The target is 6-carboxy-5,6,7,8-tetrahydropterin synthase from Armatimonadota.

Target sequence: MFEIRVEKTIACAHRLFDYNGPCEELHGHNYRIEVAYAGTELDRFGMLIDFTDVKRVFNGVLETLDHKYLNDLPAFKDLSPSAENIAKHVYDELKRETFERGTLVSVSVWETPTQVAVYRE

Starting nanobody, numbered sequentially along the chain: QVKLEESGGGLVQAGRSLRLSCAASEHLSKFFFMGWFRQAPGKERESVAVIFVETGSTSYADSVKGRFTISRDNAKKTLYLQMNSLKPEDTAVYYCAAISNPNMGKISWGQGTQVTVSS

Folding the sequences together gives this model.
């Protein structure tokens, strides 16, 4: 089985609901976000999915979060924009697009360089 | 340390307009995020209007969309909030806010300016 991954860092502003304190912990945050696709068949050029195509779809979703105040977005009006919820949101948006040979496996969101939240079905 | 100073609040009749100003201690291009927030008595502080300085991306709370406009004057290091068609529900302390560092940067707040809208 082959797996491919693409990552990108976005910058946003957000406030977490129950993050060990009052609602006033609004801050800027750089999130490293990674998507993984997996499958068993390669095309005639030896690729599971063309990285250019994965990047196009991935960047299209991330543009809706990058340089945004996440708490004002529809997806986060009633849902804390935690790393876990960002990961699930990005996964659900990416799932709307399908590839012939590769299947969406997971989305990973790094809270810090050493702490990651991963969403998979 | 970034300093933010609001002005332009006051008592105003419903249906009238006010413009709030926020003077910053630094050039606005040094900020990642700026915005106006408000807090009514007994309620939590909420966003009103925000802008991401580099991209110019703005957003507004649904309750003020079409009535309020965020803008800036880089030469004067000033962020503005134009508030038209004011309603009693807009009564609150209005705070200017900014974040300089997009990577885990904490928000800086002004002292706030009172806006009171009479019916």
């Amino acid at each position: 089985m082959f797996e491919i991954r693409v990552e990108k860092t976005i910058a946003c502003a957000h406030r977490l609901f129950d993050y060990n304190g009052p609602c006033e912990e609004l801050h800027g945050h750089n999130y490293r976000i990674e998507v993984a696709y997996a499958g068993t068949e390669l095309d005639r050029f030896g690729m599971l999915i063309d990285f250019t195509d994965v990047k196009r779809v991935f960047n299209g979703v991330l543009e809706t979060l990058d340089h945004k105040y996440l708490n004002d977005l529809p997806a986060f009006k009633d849902l804390s924009p935690s790393a876990e919820n960002i990961a699930k949101h990005v996964y659900d948006e990416l799932k709307r697009e399908t590839f012939e040979r590769g299947t969406l496996v997971s989305v990973s969101v790094w809270e810090t360089p050493t702490q990651v939240a991963v969403y998979r079905e | 340390q970034v300093k933010l100073e609001e002005s332009g609040g006051g008592l105003v009749q419903a249906g009238r307009s006010l413009r709030l100003s926020c003077a910053a201690s630094e050039h606005l291009s040094k900020f990642f995020f700026m915005g106006w927030f408000r807090q009514a008595p007994g309620k939590e502080r909420e966003s009103v209007a925000v802008i991401f300085v580099e991209t110019g991306s703005t957003s507004y709370a649904d309750s003020v969309k079409g009535r309020f406009t965020i803008s800036r004057d880089n030469a004067k290091k000033t962020l503005y909030l134009q508030m038209n068609s004011l309603k009693p529900e807009d009564t609150a302390v209005y705070y200017c806010a900014a974040i300089s560092n997009p990577n885990m940067g904490k928000i800086s707040w002004g002292q706030g300016t009172q806006v009171t809208v009479s019916s």

All structures and binding outcomes here are computed predictions, with no experiment behind them.

## Step 1: F32T+F52Y

The binder's Phe32, in CDR1, rests on target Ala11, Cys12 and His67, while Phe52, in CDR2, covers target Ala13, His67, Lys68 and Tyr69. With F32T+F52Y installed, the nanobody is predicted to be a far inferior binder. No reliable complex emerges. Losing a ring or adding a hydroxyl could spoil the packing, but the effects cannot be separated. The starting design remains the incumbent, the best so far.

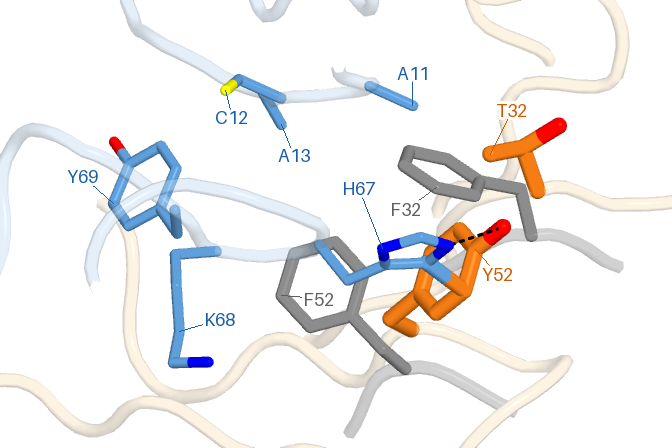
F32T+F52Y near target Ala11 to Ala13 and His67 to Tyr69, with old side chains gray, new ones orange and target residues blue. Here and below, any dashes link polar atoms that lie close in one sampled model; a bond that most other predictions lack is treated as absent in the text.

## Step 2: K106R+I107M

In CDR3, Lys106 grazes target Leu26 and His27, and Ile107 leans on that leucine. The K106R+I107M mutant should bind less avidly than the incumbent. Its placement is too uncertain for contacts to explain why, and the pair is dropped.

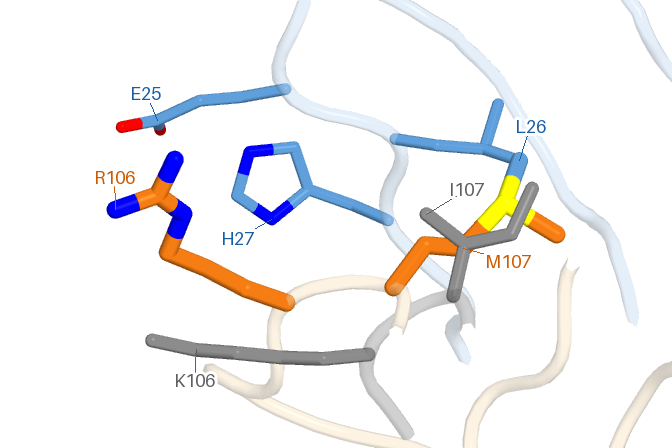
K106R+I107M beside target Glu25, Leu26 and His27.

## Step 3: S57N+I107S

Ser57, in CDR2, only brushes target His67 and Lys68, while Ile107 makes its hydrophobic contact with target Leu26. As far as predicted binding goes, S57N+I107S is beneficial, and this design becomes the incumbent.

Asn57 now lies against target His67, and Ser107 stays on Leu26 while hydrogen bonding to its backbone. Nearby contacts rearrange: binder Phe32 trades target His67 for Gly28, Phe33 gains target Leu26, and Phe52 gains target Cys12, although Pro102 loses its backbone bond to target His29. Longer reach at 57 and a hydroxyl at 107 may both help, but neither can be credited alone.

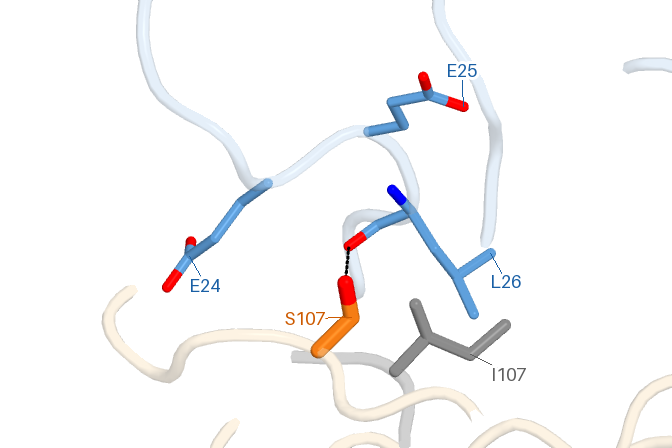
I107S beside target Glu24, Glu25 and Leu26.

## Step 4: G105N

In the incumbent, Gly105 of CDR3 has no lasting contact with the target. The G105N form is modelled to perform on a par with the incumbent and is not kept. Asn105 meets target His27 and hydrogen bonds to it, perhaps only repaying the cost of taking water away from the amide.

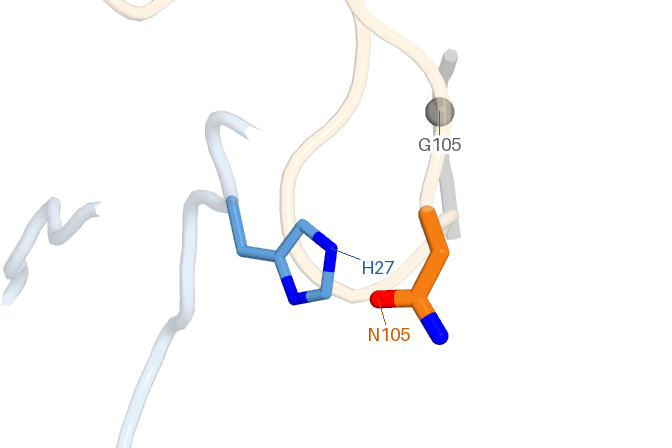
G105N at target His27, with the old binder laid onto the new pose.

## Step 5: S59I

Ser59, in CDR2, also lacks a consistent partner on the target. With S59I installed, the nanobody is expected to prove a far inferior binder.

Ile59 reaches target Tyr69 and Asp72, and CDR3 gains hydrogen bonds. However, binder Phe32, Phe52 and Asn57 come away from target Gly28, Cys12 and His67, respectively. The added bulk may shift the binder out of a better seating.

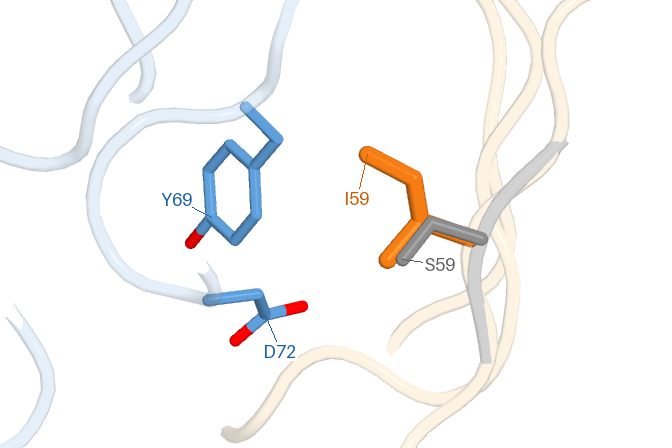
S59I near target Tyr69 and Asp72, with the old binder laid onto the new pose.

## Step 6: G105R

This replacement puts a long, positive side chain at binder Gly105, which holds no steady contact. The G105R mutant should bind much as the incumbent does, so glycine stays. Arg105 lies against target His27, and as with asparagine, reaching that histidine seems to add little.

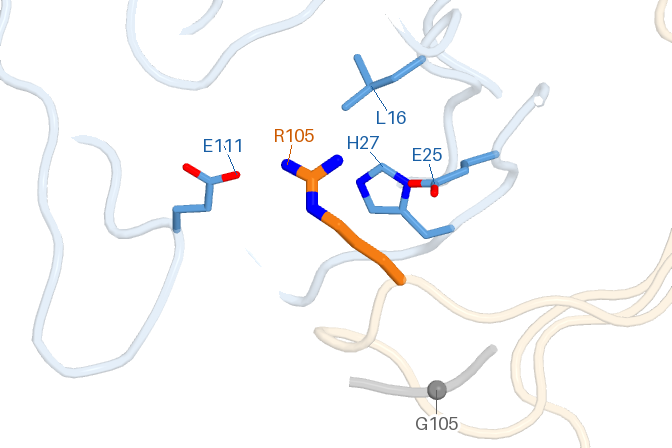
G105R among target Leu16, Glu25, His27 and Glu111, with the old binder laid onto the new pose.

## Step 7: F33Y+F52Y

Phe33, in CDR1, contacts target Ala13, Leu26 and Tyr69, and binder Phe52 sits on target Cys12, Ala13, His67 and Lys68. For computed binding, F33Y+F52Y is severely detrimental.

The complex has no dependable arrangement to inspect. Each ring gains only a hydroxyl, so at least one site may lack room or a partner for a polar group. F52Y also appears in step 1, which makes it suspect without isolating it.

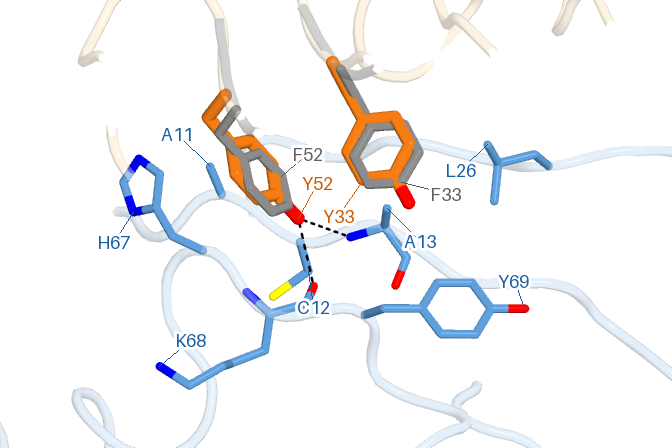
F33Y+F52Y near target Ala11 to Ala13, Leu26 and His67 to Tyr69.

## Step 8: N103D+S107V

In CDR3, Asn103 hydrogen bonds to the target backbone at Gly28 and Asn30, and Ser107 does so at Leu26. The binder with N103D+S107V is predicted to be a comparable hit to the incumbent and is not adopted.

Asp103 hydrogen bonds to target Asn30, and Val107 touches Leu26 without serine's bond. Binder Val50 and Phe52 pick up target Tyr69 as Phe37 leaves it, and Ser47 loses its bond to target Asp72. These exchanges may cancel, and the hydroxyl at 107 looks dispensable.

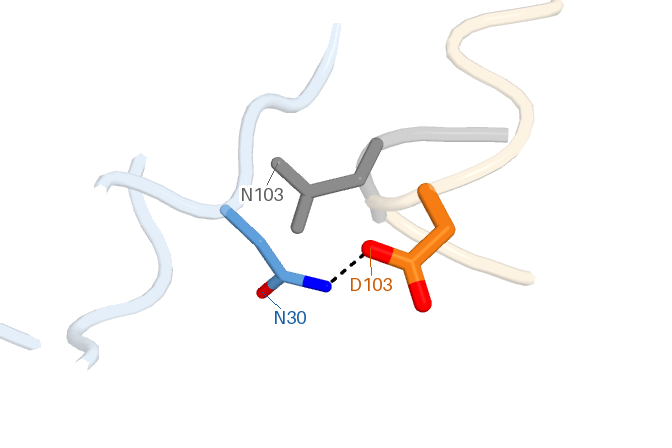
N103D at target Asn30, with the old binder laid onto the new pose.

## Step 9: K106R

Binder Lys106 now lies against target Glu24. The K106R form is expected to perform on a par with the incumbent, so lysine stays. Arg106 keeps the charge but finds no stable partner, while binder Val50 gains target Tyr69. The Glu24 contact appears minor. Suspicion for step 2 therefore moves toward I107M, although the background differs.

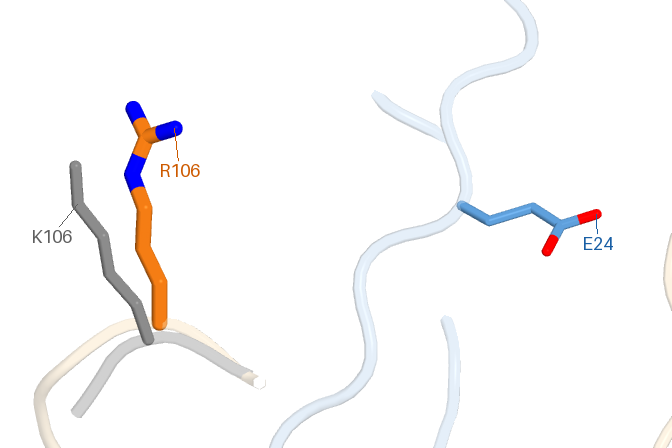
K106R beside target Glu24.

## Step 10: I99V

Ile99, in CDR3, presses on target Leu26 and His27. With I99V installed, the nanobody is predicted to be a superior binder, and it becomes the incumbent.

Val99 retains only Leu26, but binder Phe33 now reaches target His27, and Phe32 reaches target His29 and Asn30. Trimming one carbon plausibly lets the CDR1 rings settle against this strand. That apparently outweighs the hydrogen bonds that binder Asn103 and Ser107 lose to the backbone of target Asn30 and Leu26.

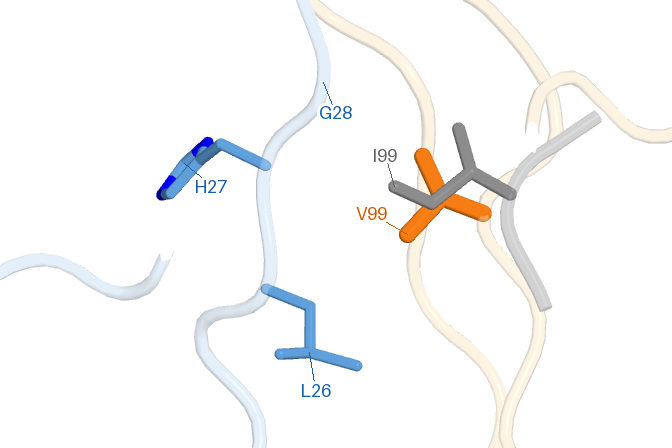
I99V beside target Leu26, His27 and Gly28.

## Step 11: S59V

In the new incumbent, Ser59 touches target Lys68. The S59V mutant should bind far less avidly. Val59 only skims target His67, Lys68 and Tyr69, binder Asn103 loses its hydrogen bond to target His29, and framework Glu44 approaches the like-charged target Glu24. As with isoleucine, a larger side chain seems to disturb the wider fit.

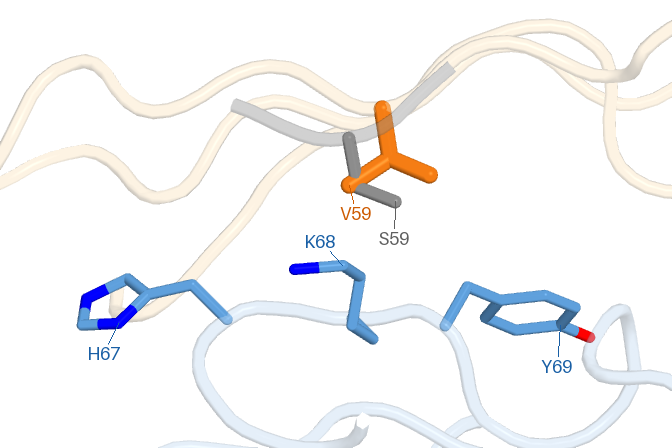
S59V near target His67, Lys68 and Tyr69.

## Step 12: N103Y

Binder Asn103 pairs backbone to backbone with target Gly28 and hydrogen bonds to His29. The binder with N103Y is computed to be a comparable hit and is not carried forward. Tyr103 gives up those bonds and lies on target Thr112 and Pro113, so ring packing may compensate for the lost polar contacts.

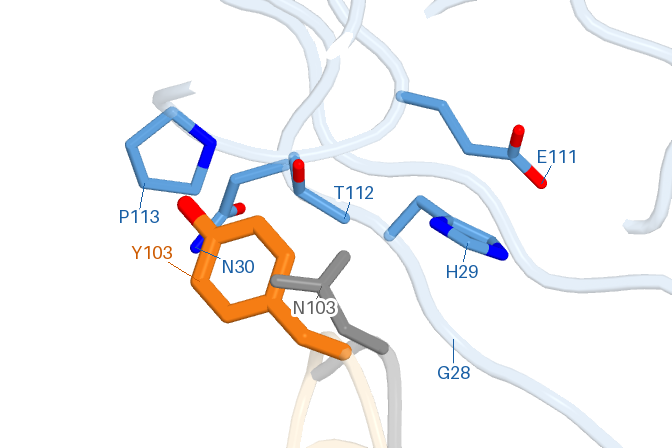
N103Y near target Gly28 to Asn30 and Glu111 to Pro113.

## Step 13: F33I

Binder Phe33 now spans target Ala13, Leu26, His27 and Gly28. The F33I form is modelled to perform worse than the incumbent.

Ile33 keeps only Ala13, and framework Trp109 loses target Leu26. New hydrogen bonds from binder Ser59 and Asn103 to the target backbone do not make up the difference. Hydrophobicity alone seems insufficient here, probably because a broad, flat ring is needed to bridge the patch.

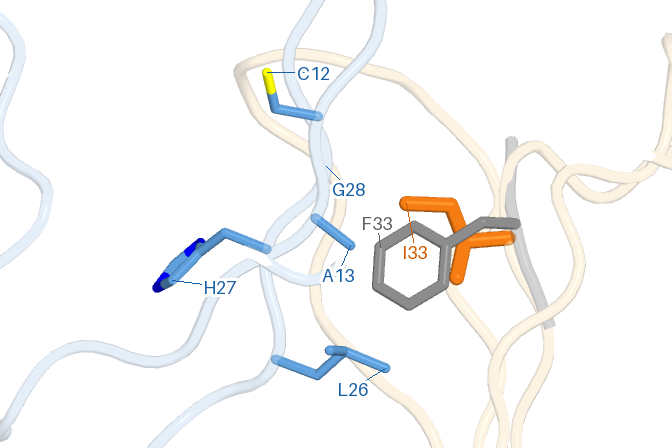
F33I near target Cys12, Ala13 and Leu26 to Gly28.

## Step 14: F32N+N103T

Binder Phe32 covers target Ala11, Gly28, His29 and Asn30, and Asn103 bonds to the same Gly28 and His29. With F32N+N103T installed, the nanobody is expected to be a far inferior binder. Both new side chains scarcely reach the strand, and binder Pro102 leaves target His29. Since position 103 tolerates other replacements, the lost ring is the likelier cause, though threonine may contribute.

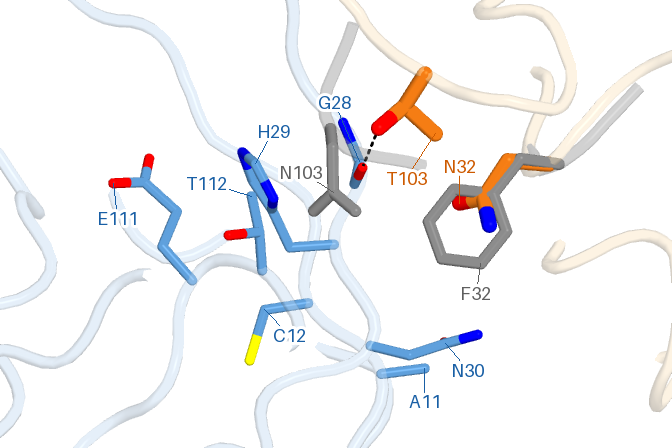
F32N+N103T near target Ala11, Cys12, Gly28 to Asn30, Glu111 and Thr112.

## Step 15: F32L+P102F

Binder Phe32 lies across target Ala11 and Gly28 to Asn30, and Pro102, in CDR3, rests on target His29. As far as predicted binding goes, F32L+P102F is strongly detrimental.

Leu32 holds only Gly28 and His29, and Phe102 finds no steady contact. Binder Asn103 loses its hydrogen bonds, and Glu44 again nears target Glu24. Reduced coverage at 32, loss of proline's restraint on the loop, or both could be responsible.

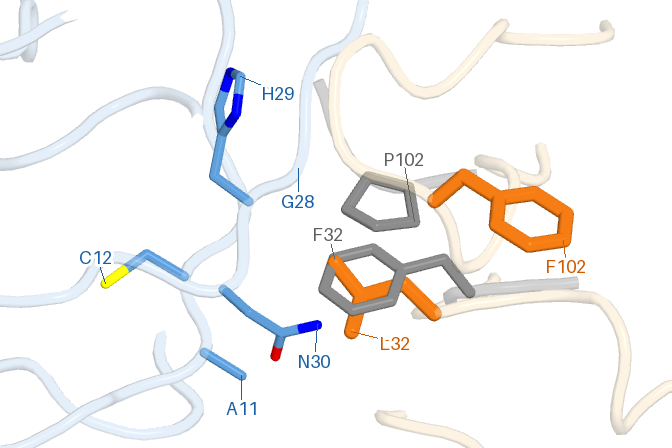
F32L+P102F near target Ala11, Cys12 and Gly28 to Asn30.

## Step 16: N101Y

Asn101, in CDR3, makes only glancing contact with target Gly28. The N101Y mutant should bind about as the incumbent does, and asparagine is retained. Tyr101 engages nothing consistently, presumably because it faces away from the interface.

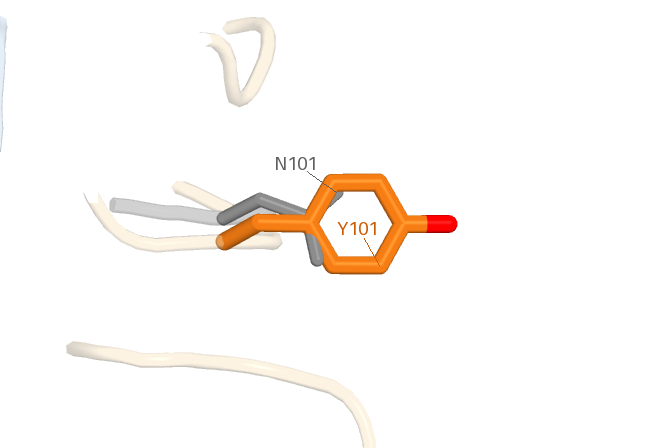
N101Y, with no target residue close enough to draw.

## Step 17: S59R

Arginine replaces binder Ser59, which sits against target Lys68. The binder with S59R is predicted to be a far weaker hit than the incumbent.

Arg59 brings its positive charge up to Lys68. CDR3 gains some contacts, but binder Phe32 loses target His29 and Asn30, and Phe33 loses target His27. Repulsion may contribute, but uncharged isoleucine and valine also fare badly, suggesting that size or the missing hydroxyl is the shared problem.

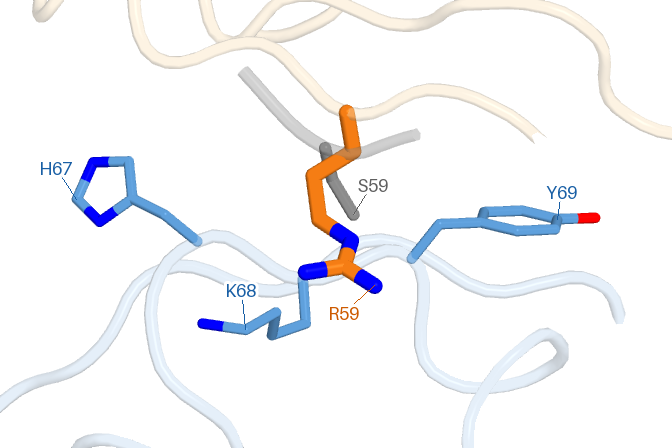
S59R near target His67, Lys68 and Tyr69.

## The final design

The overall best is the step 10 design, S57N+I99V+I107S. It is predicted to bind far better than the start, with moderate confidence in the modelled interface.

Final sequence: QVKLEESGGGLVQAGRSLRLSCAASEHLSKFFFMGWFRQAPGKERESVAVIFVETGNTSYADSVKGRFTISRDNAKKTLYLQMNSLKPEDTAVYYCAAVSNPNMGKSSWGQGTQVTVSS

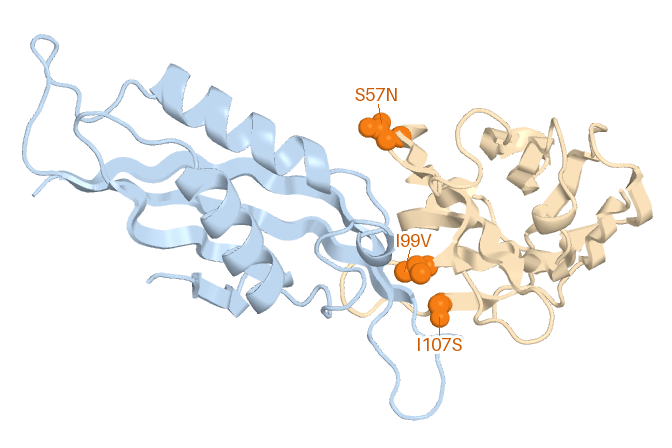
The final complex, with the target pale blue, the binder pale orange and the side chains of S57N+I99V+I107S as orange spheres.

## What this target wants

The predictions favor phenylalanines at binder positions 32, 33 and 52, together covering target Ala11 to Ala13, Leu26 to Asn30, and His67. Every design altering these rings loses ground, although only position 33 is tested alone. Valine is preferred to isoleucine at 99, apparently because it leaves the rings room.

Around this core, binder Thr55 and Asn57 meet target His67, Pro102 and Asn103 meet target His29, and Ser107 bonds to the backbone of target Glu24. The polar residues at 57 and 107 are favored as a pair. The unvaried framework also takes part, with Phe37 and Trp109 on target Leu26 and Ser47 bonding to target Asp72.

The models favor keeping a small serine at 59 and avoiding branched or long, positive side chains there. Positions 101, 103, 105 and 106 accept some replacements without predicted gain. Added contacts at such positions appear to matter less than keeping the aromatic rings well seated.